# Mutating a minibinder against a Gloeobacter response regulator

The target is a two-component response regulator from Gloeobacter, or possibly one domain of it.

Target sequence: MRAERRTILLVENNPAAVVMVERAFRQGQLDFALKVVLDGREALLYLGGEPPYTDRESYPLPVMVISNIQMPHVSGFELLTWMRRQDHLKDIPVVMLSSSALESDSDQAYALGAFSYLIKPIGTESLINVVQSLNLS

Starting binder sequence: QNELEKIFSFLEKLLEYAESQGLPEEDFEDLADFFLEKYGGLFDNFLDFDDDDPPSDEEEELFKEVLKEFLKEKEEEEEEQ

The predicted pose of the binder on its target:
Amino acid sequence: MRAERRTILLVENNPAAVVMVERAFRQGQLDFALKVVLDGREALLYLGGEPPYTDRESYPLPVMVISNIQMPHVSGFELLTWMRRQDHLKDIPVVMLSSSALESDSDQAYALGAFSYLIKPIGTESLINVVQSLNLS
Amino acid sequence: QNELEKIFSFLEKLLEYAESQGLPEEDFEDLADFFLEKYGGLFDNFLDFDDDDPPSDEEEELFKEVLKEFLKEKEEEEEEQ
């Protein structure tokens, strides 16, 4: 009997970056369903269970969120901060994706409670390693 | 949402073709961005392609041209430095 797959939510507005994540999941044979939203506002709706994401059978709560930092309207930092204030979301690991290698940016991500901070372009092995850390918990 | 999934499938086919031609993985995202910038208006023509089949002769000819143009522009950028 096949175990029900856990969901990872990807918040990424660049289709090329989405495809790179999808390739990493396939190459790493990662046994997670990947759900994609294209901006931070959609991420809030998804995680909050707001329309059109009201059906948790179709849109399960994720065991990890992978998100860009720089997005219009709702940034990855704002999304992370909001998640940490929600009792049912506050323990979900959040991986931040950024083009910035500045230590001050990664320090801010970790201070806000990020699980990890990855620099784009995302290496397949780096992404696989971060996702596979969930299997050890 | 369905149209977005077809775009992702098409980009995956492009990258598989580029990989088969020896393009290093570090250039994959740039190739996908290049395609979206230069050929994004052609998605209506490609949304009906079956993502499970080998690429058609028409798709392969497009992939070949895209990769050729990408490599040409990449070479030109390096020369301007």

All structures and binding effects described here are computed predictions, not experimental measurements.

## Variant 1: E29→Y

E29, in the binder's second helix, lies against the target's A16, A17 and M20. What happens when it becomes tyrosine?

Result: Predicted binding is about the same, so the starting design remains the template, the best design so far and the basis for the next mutation. Y29 keeps those contacts and hydrogen-bonds to target N14, while binder L36 reaches A16. These additions bring no clear benefit here.

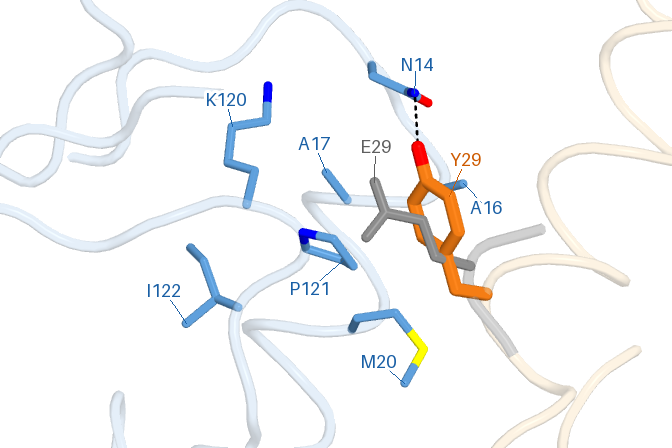
E29→Y beside target N14, A16, A17 and M20, with the old side chain gray, the new one orange and target residues blue. Throughout, dashed lines are the polar contacts of just the one model drawn; a bond that most other predictions lack is treated as absent in the text.

## Variant 2: E12→R

In the binder's first helix, E12 rests on target R23 and forms salt bridges with R23 and R26. What does reversing its charge do?

Result: Expected affinity hardly moves, and the template stays. R12 pairs with target E22 instead, and binder L15 loses contact with R23. With both charges nearby, one salt bridge may substitute for another.

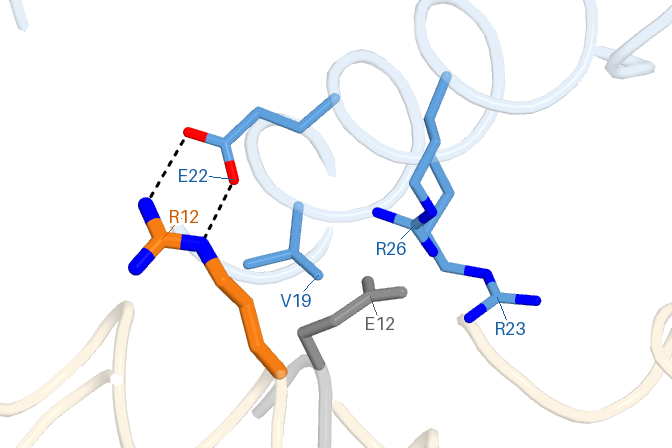
E12→R among target V19, E22, R23 and R26.

## Variant 3: F28→Y and A32→F

On helix 2, F28 lies against target M20 and R23, and A32 touches A16. How does the binder fare with both side chains enlarged?

Result: The pair is computed to be strongly unfavorable and is dropped. No reliable binding arrangement emerges. The new hydroxyl or the added ring might crowd the interface, but their effects cannot be separated.

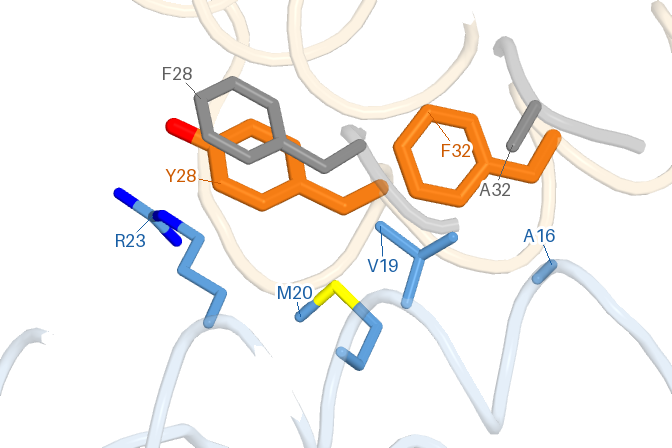
F28→Y and A32→F near target A16, V19, M20 and R23.

## Variant 4: F28→V

What follows if the F28 ring, which covers target M20 and R23, gives way to valine?

Result: This variant comes out far behind in the prediction and is discarded. Its placement on the target is uncertain. Valine is probably too short to cover the same surface, and its branching near the backbone is less suited to a helix.

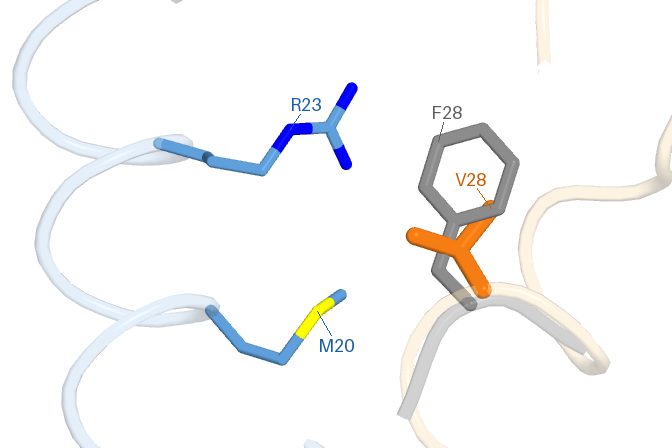
F28→V opposite target M20 and R23.

## Variant 5: E25→N

E25, on helix 2, hydrogen-bonds to target T124. How does a shorter, neutral asparagine compare?

Result: The mutation is expected to reduce affinity, so E25 stays. The model cannot place this binder with confidence. Losing a negative charge near the target's arginines is a possible cause, though no contacts are available to confirm it.

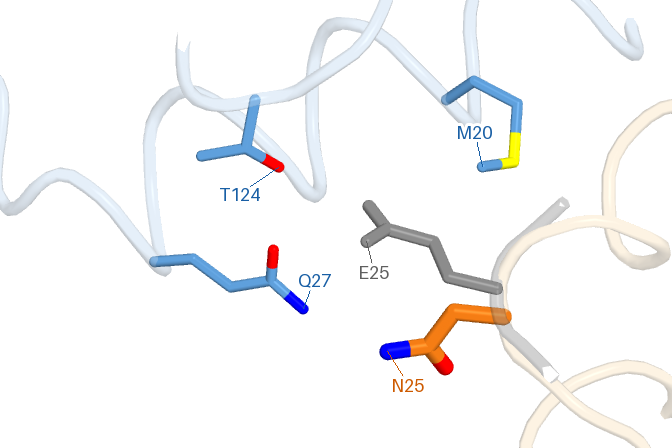
E25→N with target M20, Q27 and T124.

## Variant 6: Y39→F

Y39, on helix 2, has no consistent contact with the target. Does removing its hydroxyl matter?

Result: Predicted binding is essentially unchanged, and the mutation is not kept. F39 also stays clear of the target, which suggests that the hydroxyl contributes little to the interface.

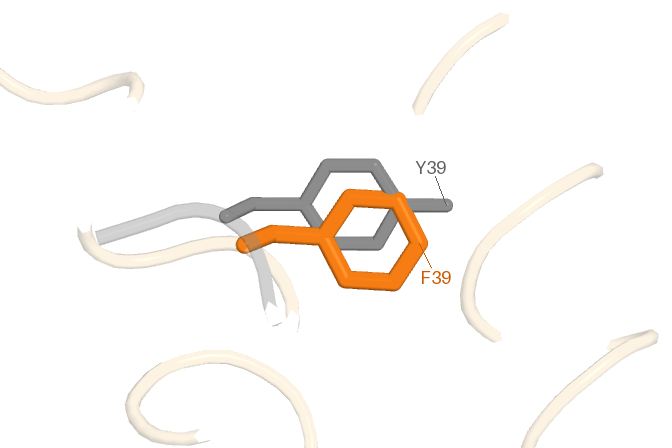
Y39→F, with no target residue near enough to draw.

## Variant 7: L36→F

L36, on helix 2, rests against target P15. What is the effect of putting an aromatic ring there?

Result: The variant is expected to be a weaker binder, and the template keeps leucine. No dependable model of the complex is obtained. Phenylalanine is still hydrophobic, so the likelier problem is fitting a broad, rigid ring against the proline.

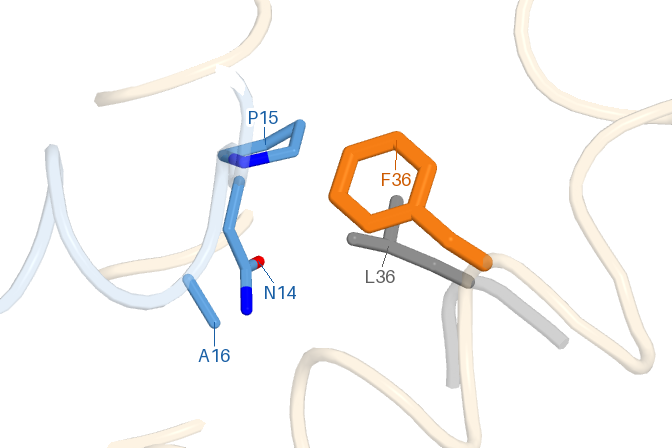
L36→F beside target N14, P15 and A16.

## Variant 8: A32→M

The methyl group of binder A32 touches only target A16. What does a long, flexible methionine do in its place?

Result: The mutation is computed to be favorable, and this variant becomes the template. M32 keeps A16 and extends to V19 and M20. It probably fills space that alanine leaves open, burying more of the target's hydrophobic surface.

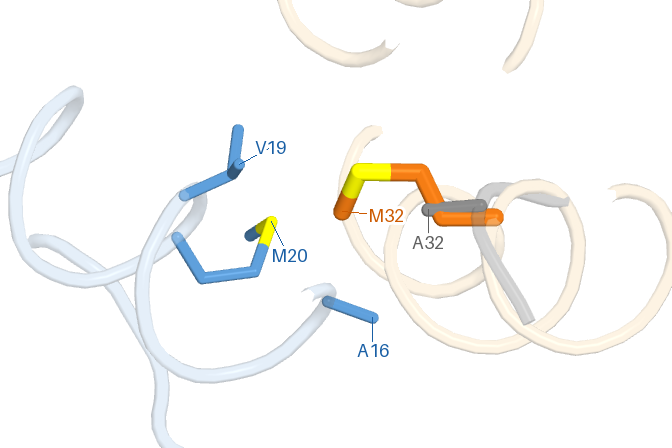
A32→M facing target A16, V19 and M20.

## Variant 9: E29→Y and D33→N

In this template, E29 touches target A17, and D33, a turn further along helix 2, hydrogen-bonds to target N14. What happens when both acids become neutral residues?

Result: Predicted binding is stronger, and both mutations enter the template. Y29 lies against target A16, A17, M20 and P121, and both Y29 and N33 hydrogen-bond to N14. Binder E12 and E25 gain salt bridges to R23, while E25 gives up T124.

Neutral groups may be easier to bury on this largely nonpolar patch. E29→Y alone makes little difference in the starting design, and D33→N is not tested alone, so the gain could come from N33, from the pair, or from Y29 now having M32 nearby.

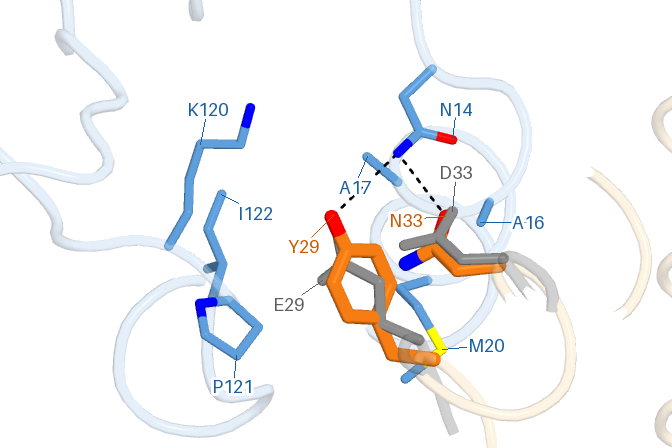
E29→Y and D33→N near target N14, A16, A17, M20 and P121.

## Variant 10: E12→I

Binder E12 now touches target V19 and R23 and pairs with the charges of R23 and R26. How does a hydrophobic isoleucine fare?

Result: It comes out behind in the prediction and is not adopted. I12 retains only V19, while binder F8 loses V19 and L15 loses R23. Since arginine is tolerated here in the starting design, the site may favor a long, charged side chain of either sign.

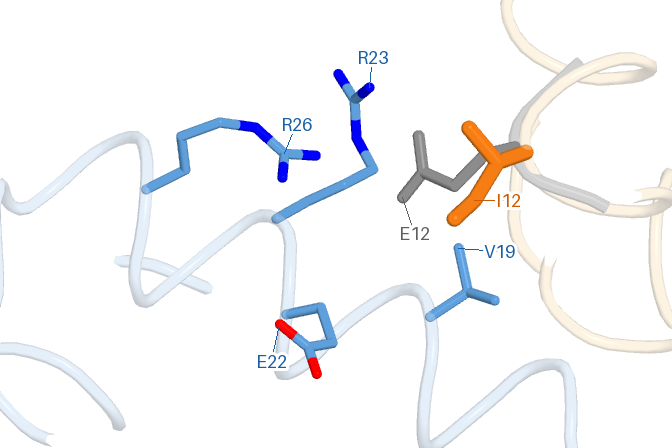
E12→I among target V19, E22, R23 and R26.

## Variant 11: F8→K and M32→E

F8, on helix 1, covers target P15, V18 and V19, while M32 meets A16, V19 and M20. What if both become charged?

Result: Predicted binding is much weaker, and the template stands. The binder has no well-defined position on the target. Burying charges against nonpolar residues is probably costly, although either mutation could account for most of the loss.

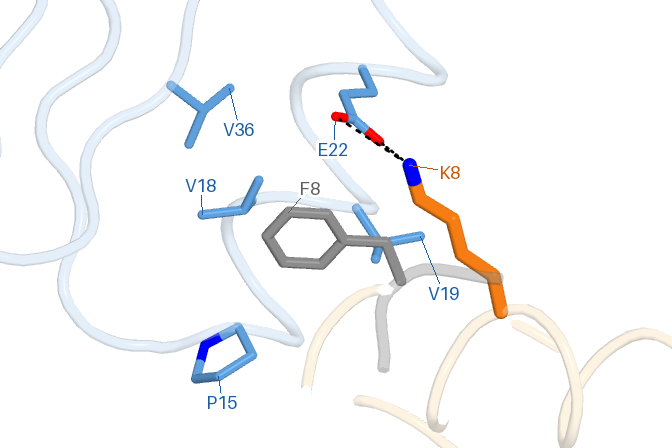
F8→K beside target P15, V18, V19, E22 and V36.

## Variant 12: L11→V and L36→D

L11, on helix 1, touches target P15 and V19, and L36 touches P15 and A16. What comes of shortening the first and making the second acidic?

Result: Together they are expected to reduce affinity sharply, and neither is kept. V11 retains its partners, but D36 has no lasting target contact. Binder F8 loses V19, and L15 and F28 lose R23, although Y29 reaches target K120. Losing hydrophobic cover at position 36 is a plausible cause, but the valine may contribute too.

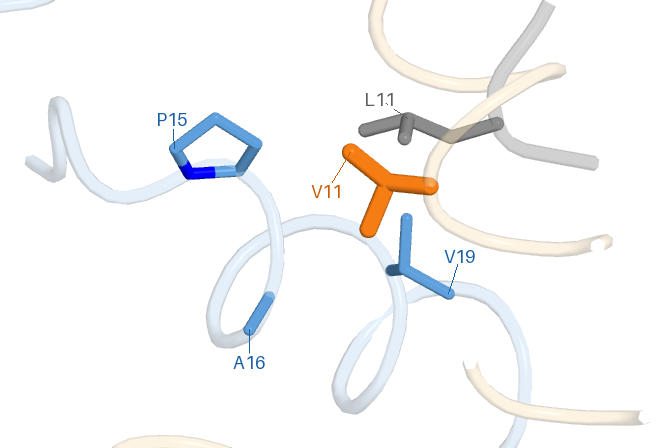
L11→V near target P15, A16 and V19.

## Variant 13: L36→I

How does isoleucine compare with its isomer L36, which lies against target P15 and A16?

Result: The two come out about level in the prediction, so leucine stays. I36 holds P15 but no longer reaches A16. Taken with the phenylalanine variant, this suggests that a medium-sized aliphatic group on P15 matters more than its exact branching.

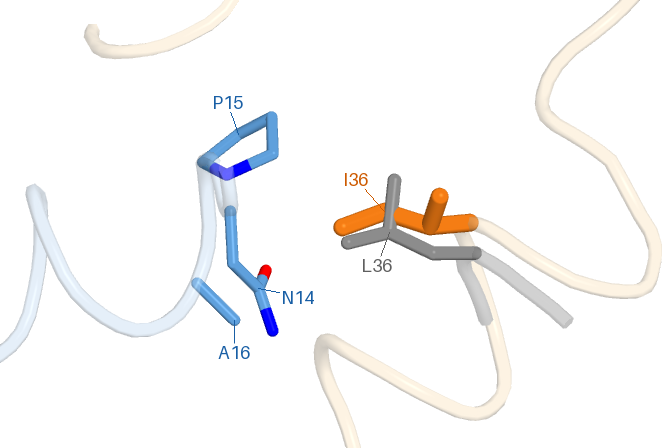
L36→I beside target N14, P15 and A16.

## Variant 14: L15→W

L15, on helix 1, touches target R23. What does the much larger tryptophan do there?

Result: The mutation is computed to be unfavorable and is left behind. W15 reaches target V19 and M20 as well as R23, but binder E25 loses its salt bridge to R23 and F28 loses contact with the same arginine. The ring may gain its contacts by displacing more useful ones.

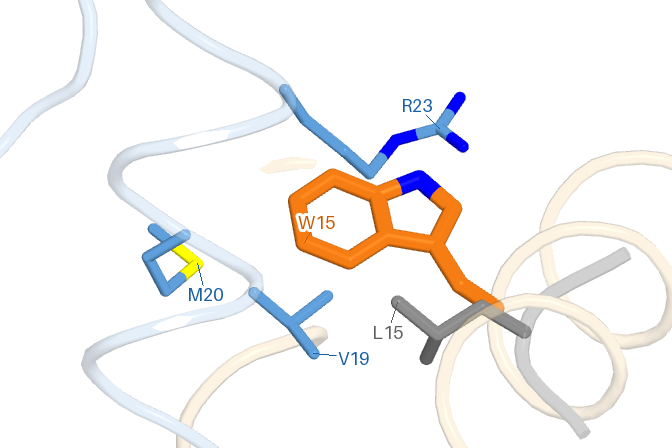
W15 and the leucine it replaces, opposite target V19, M20 and R23.

## Variant 15: M32→L

Binder M32 spans target A16, V19 and M20. What happens with a shorter, branched leucine?

Result: This variant is expected to be a stronger binder and becomes the template. L32 touches A16 and V19 but not M20, and both the E12 salt bridge to target R23 and the L15 contact with it disappear. The contacts do not explain the gain. Leucine may fit more snugly or give up less flexibility on binding.

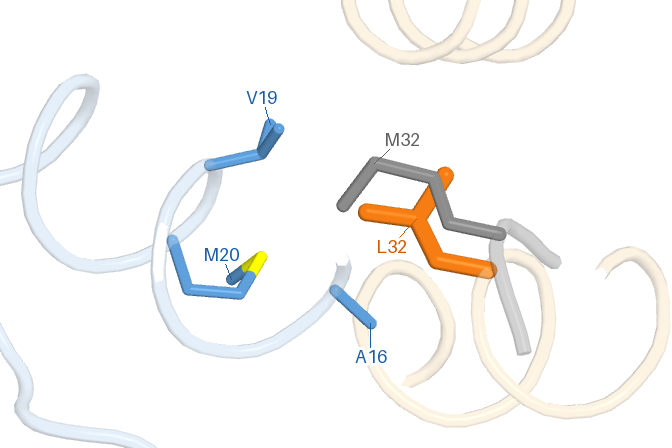
M32→L facing target A16, V19 and M20.

## Variant 16: F8→I

Binder F8 now covers target P15, V18, V19 and V36. What changes if isoleucine replaces the ring?

Result: Predicted binding stays much the same, and F8 is retained. I8 touches only V18 and V19, while binder L4 picks up P15, perhaps compensating. The position appears to accept a hydrophobic side chain without a ring.

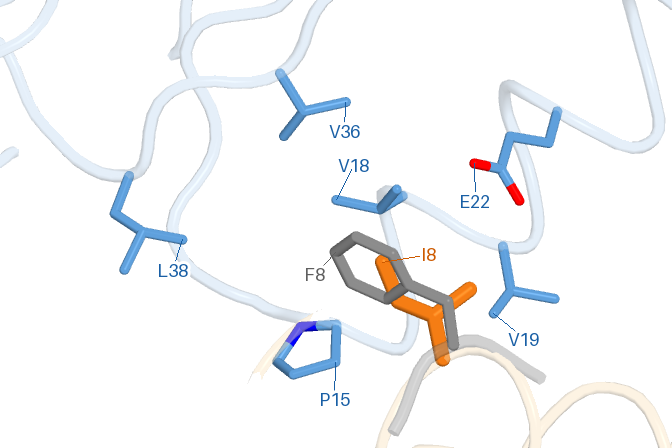
F8→I near target P15, V18, V19, E22, V36 and L38.

## Variant 17: I7→Q

I7, on helix 1, only grazes target P15. What is the effect of a polar glutamine?

Result: There is no clear change in expected affinity, so the template stays. Q7 makes no consistent target contact, and binder E12 moves off target V19 and away from the like charge of E22. Position 7 is probably too peripheral to matter much.

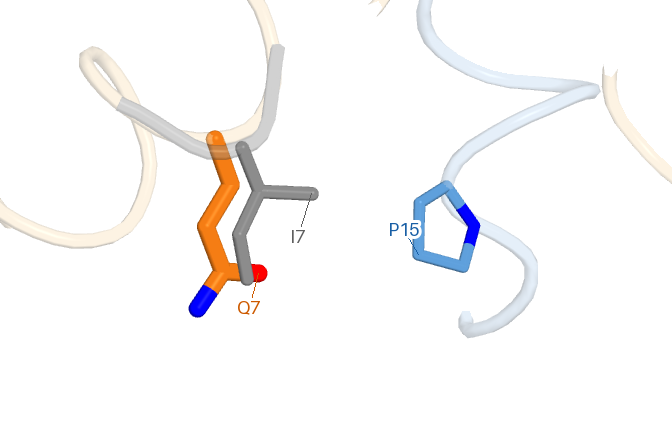
I7→Q beside target P15.

## Variant 18: E25→D

Binder E25 now forms a salt bridge with target R23 and a hydrogen bond with Q27. How does a shorter acid compare?

Result: The mutation is computed to be roughly neutral and is not adopted. D25 keeps the salt bridge but loses Q27, and binder E12 loses V19. Similarly sized asparagine is unfavorable in the starting design, so charge may matter more than length here.

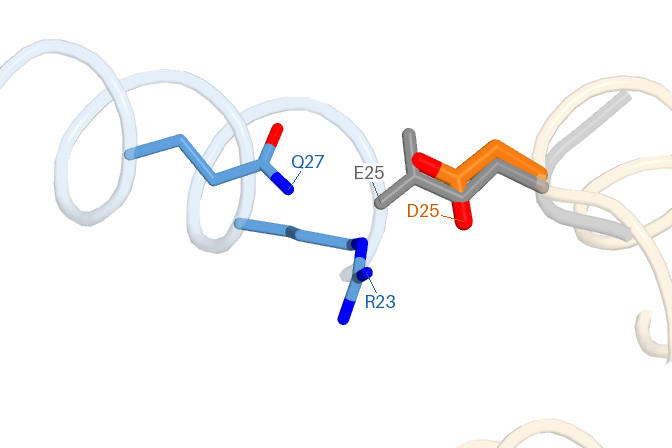
E25→D near target R23 and Q27.

## The final design

The best design is variant 15, which carries E29→Y, A32→L and D33→N. Its predicted binding is much stronger than that of the starting design, and its interface is modelled with confidence.

Final sequence: QNELEKIFSFLEKLLEYAESQGLPEEDFYDLLNFFLEKYGGLFDNFLDFDDDDPPSDEEEELFKEVLKEFLKEKEEEEEEQ

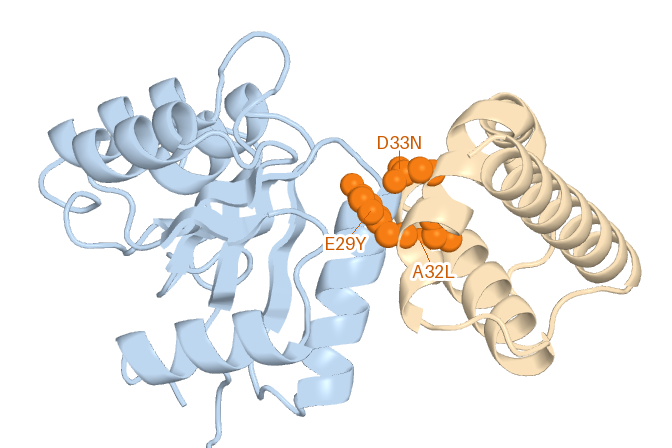
The final complex, with the target pale blue, the binder pale orange and the side chains that differ from the start as orange spheres.

## What this target wants from a binder

The predictions favor hydrophobic cover over the target's P15, A16, V18, V19 and M20, supplied by binder F8, L11, F28, L32 and L36, with L4 on target L38. At position 32, leucine does best, followed by methionine and then alanine. Position 28 favors phenylalanine over valine, position 8 accepts phenylalanine or isoleucine, and position 36 accepts leucine or isoleucine.

Around this core, the predictions favor Y29 and N33 together, both hydrogen-bonding to target N14. They also favor an acid at position 25, which joins binder E19 in pairing with target R23. Position 12 tolerates glutamate or arginine, and positions 7 and 39 are indifferent to the mutations tried.

The mutations to avoid are bulky rings at 15 or 36, valine at 28, isoleucine at 12 and asparagine at 25. Charges in the hydrophobic core also look costly, as does F28→Y combined with A32→F, though this evidence comes only from double mutations. Added contacts alone do not reliably bring stronger predicted binding, and a side chain's fit with its neighbors appears to count for more.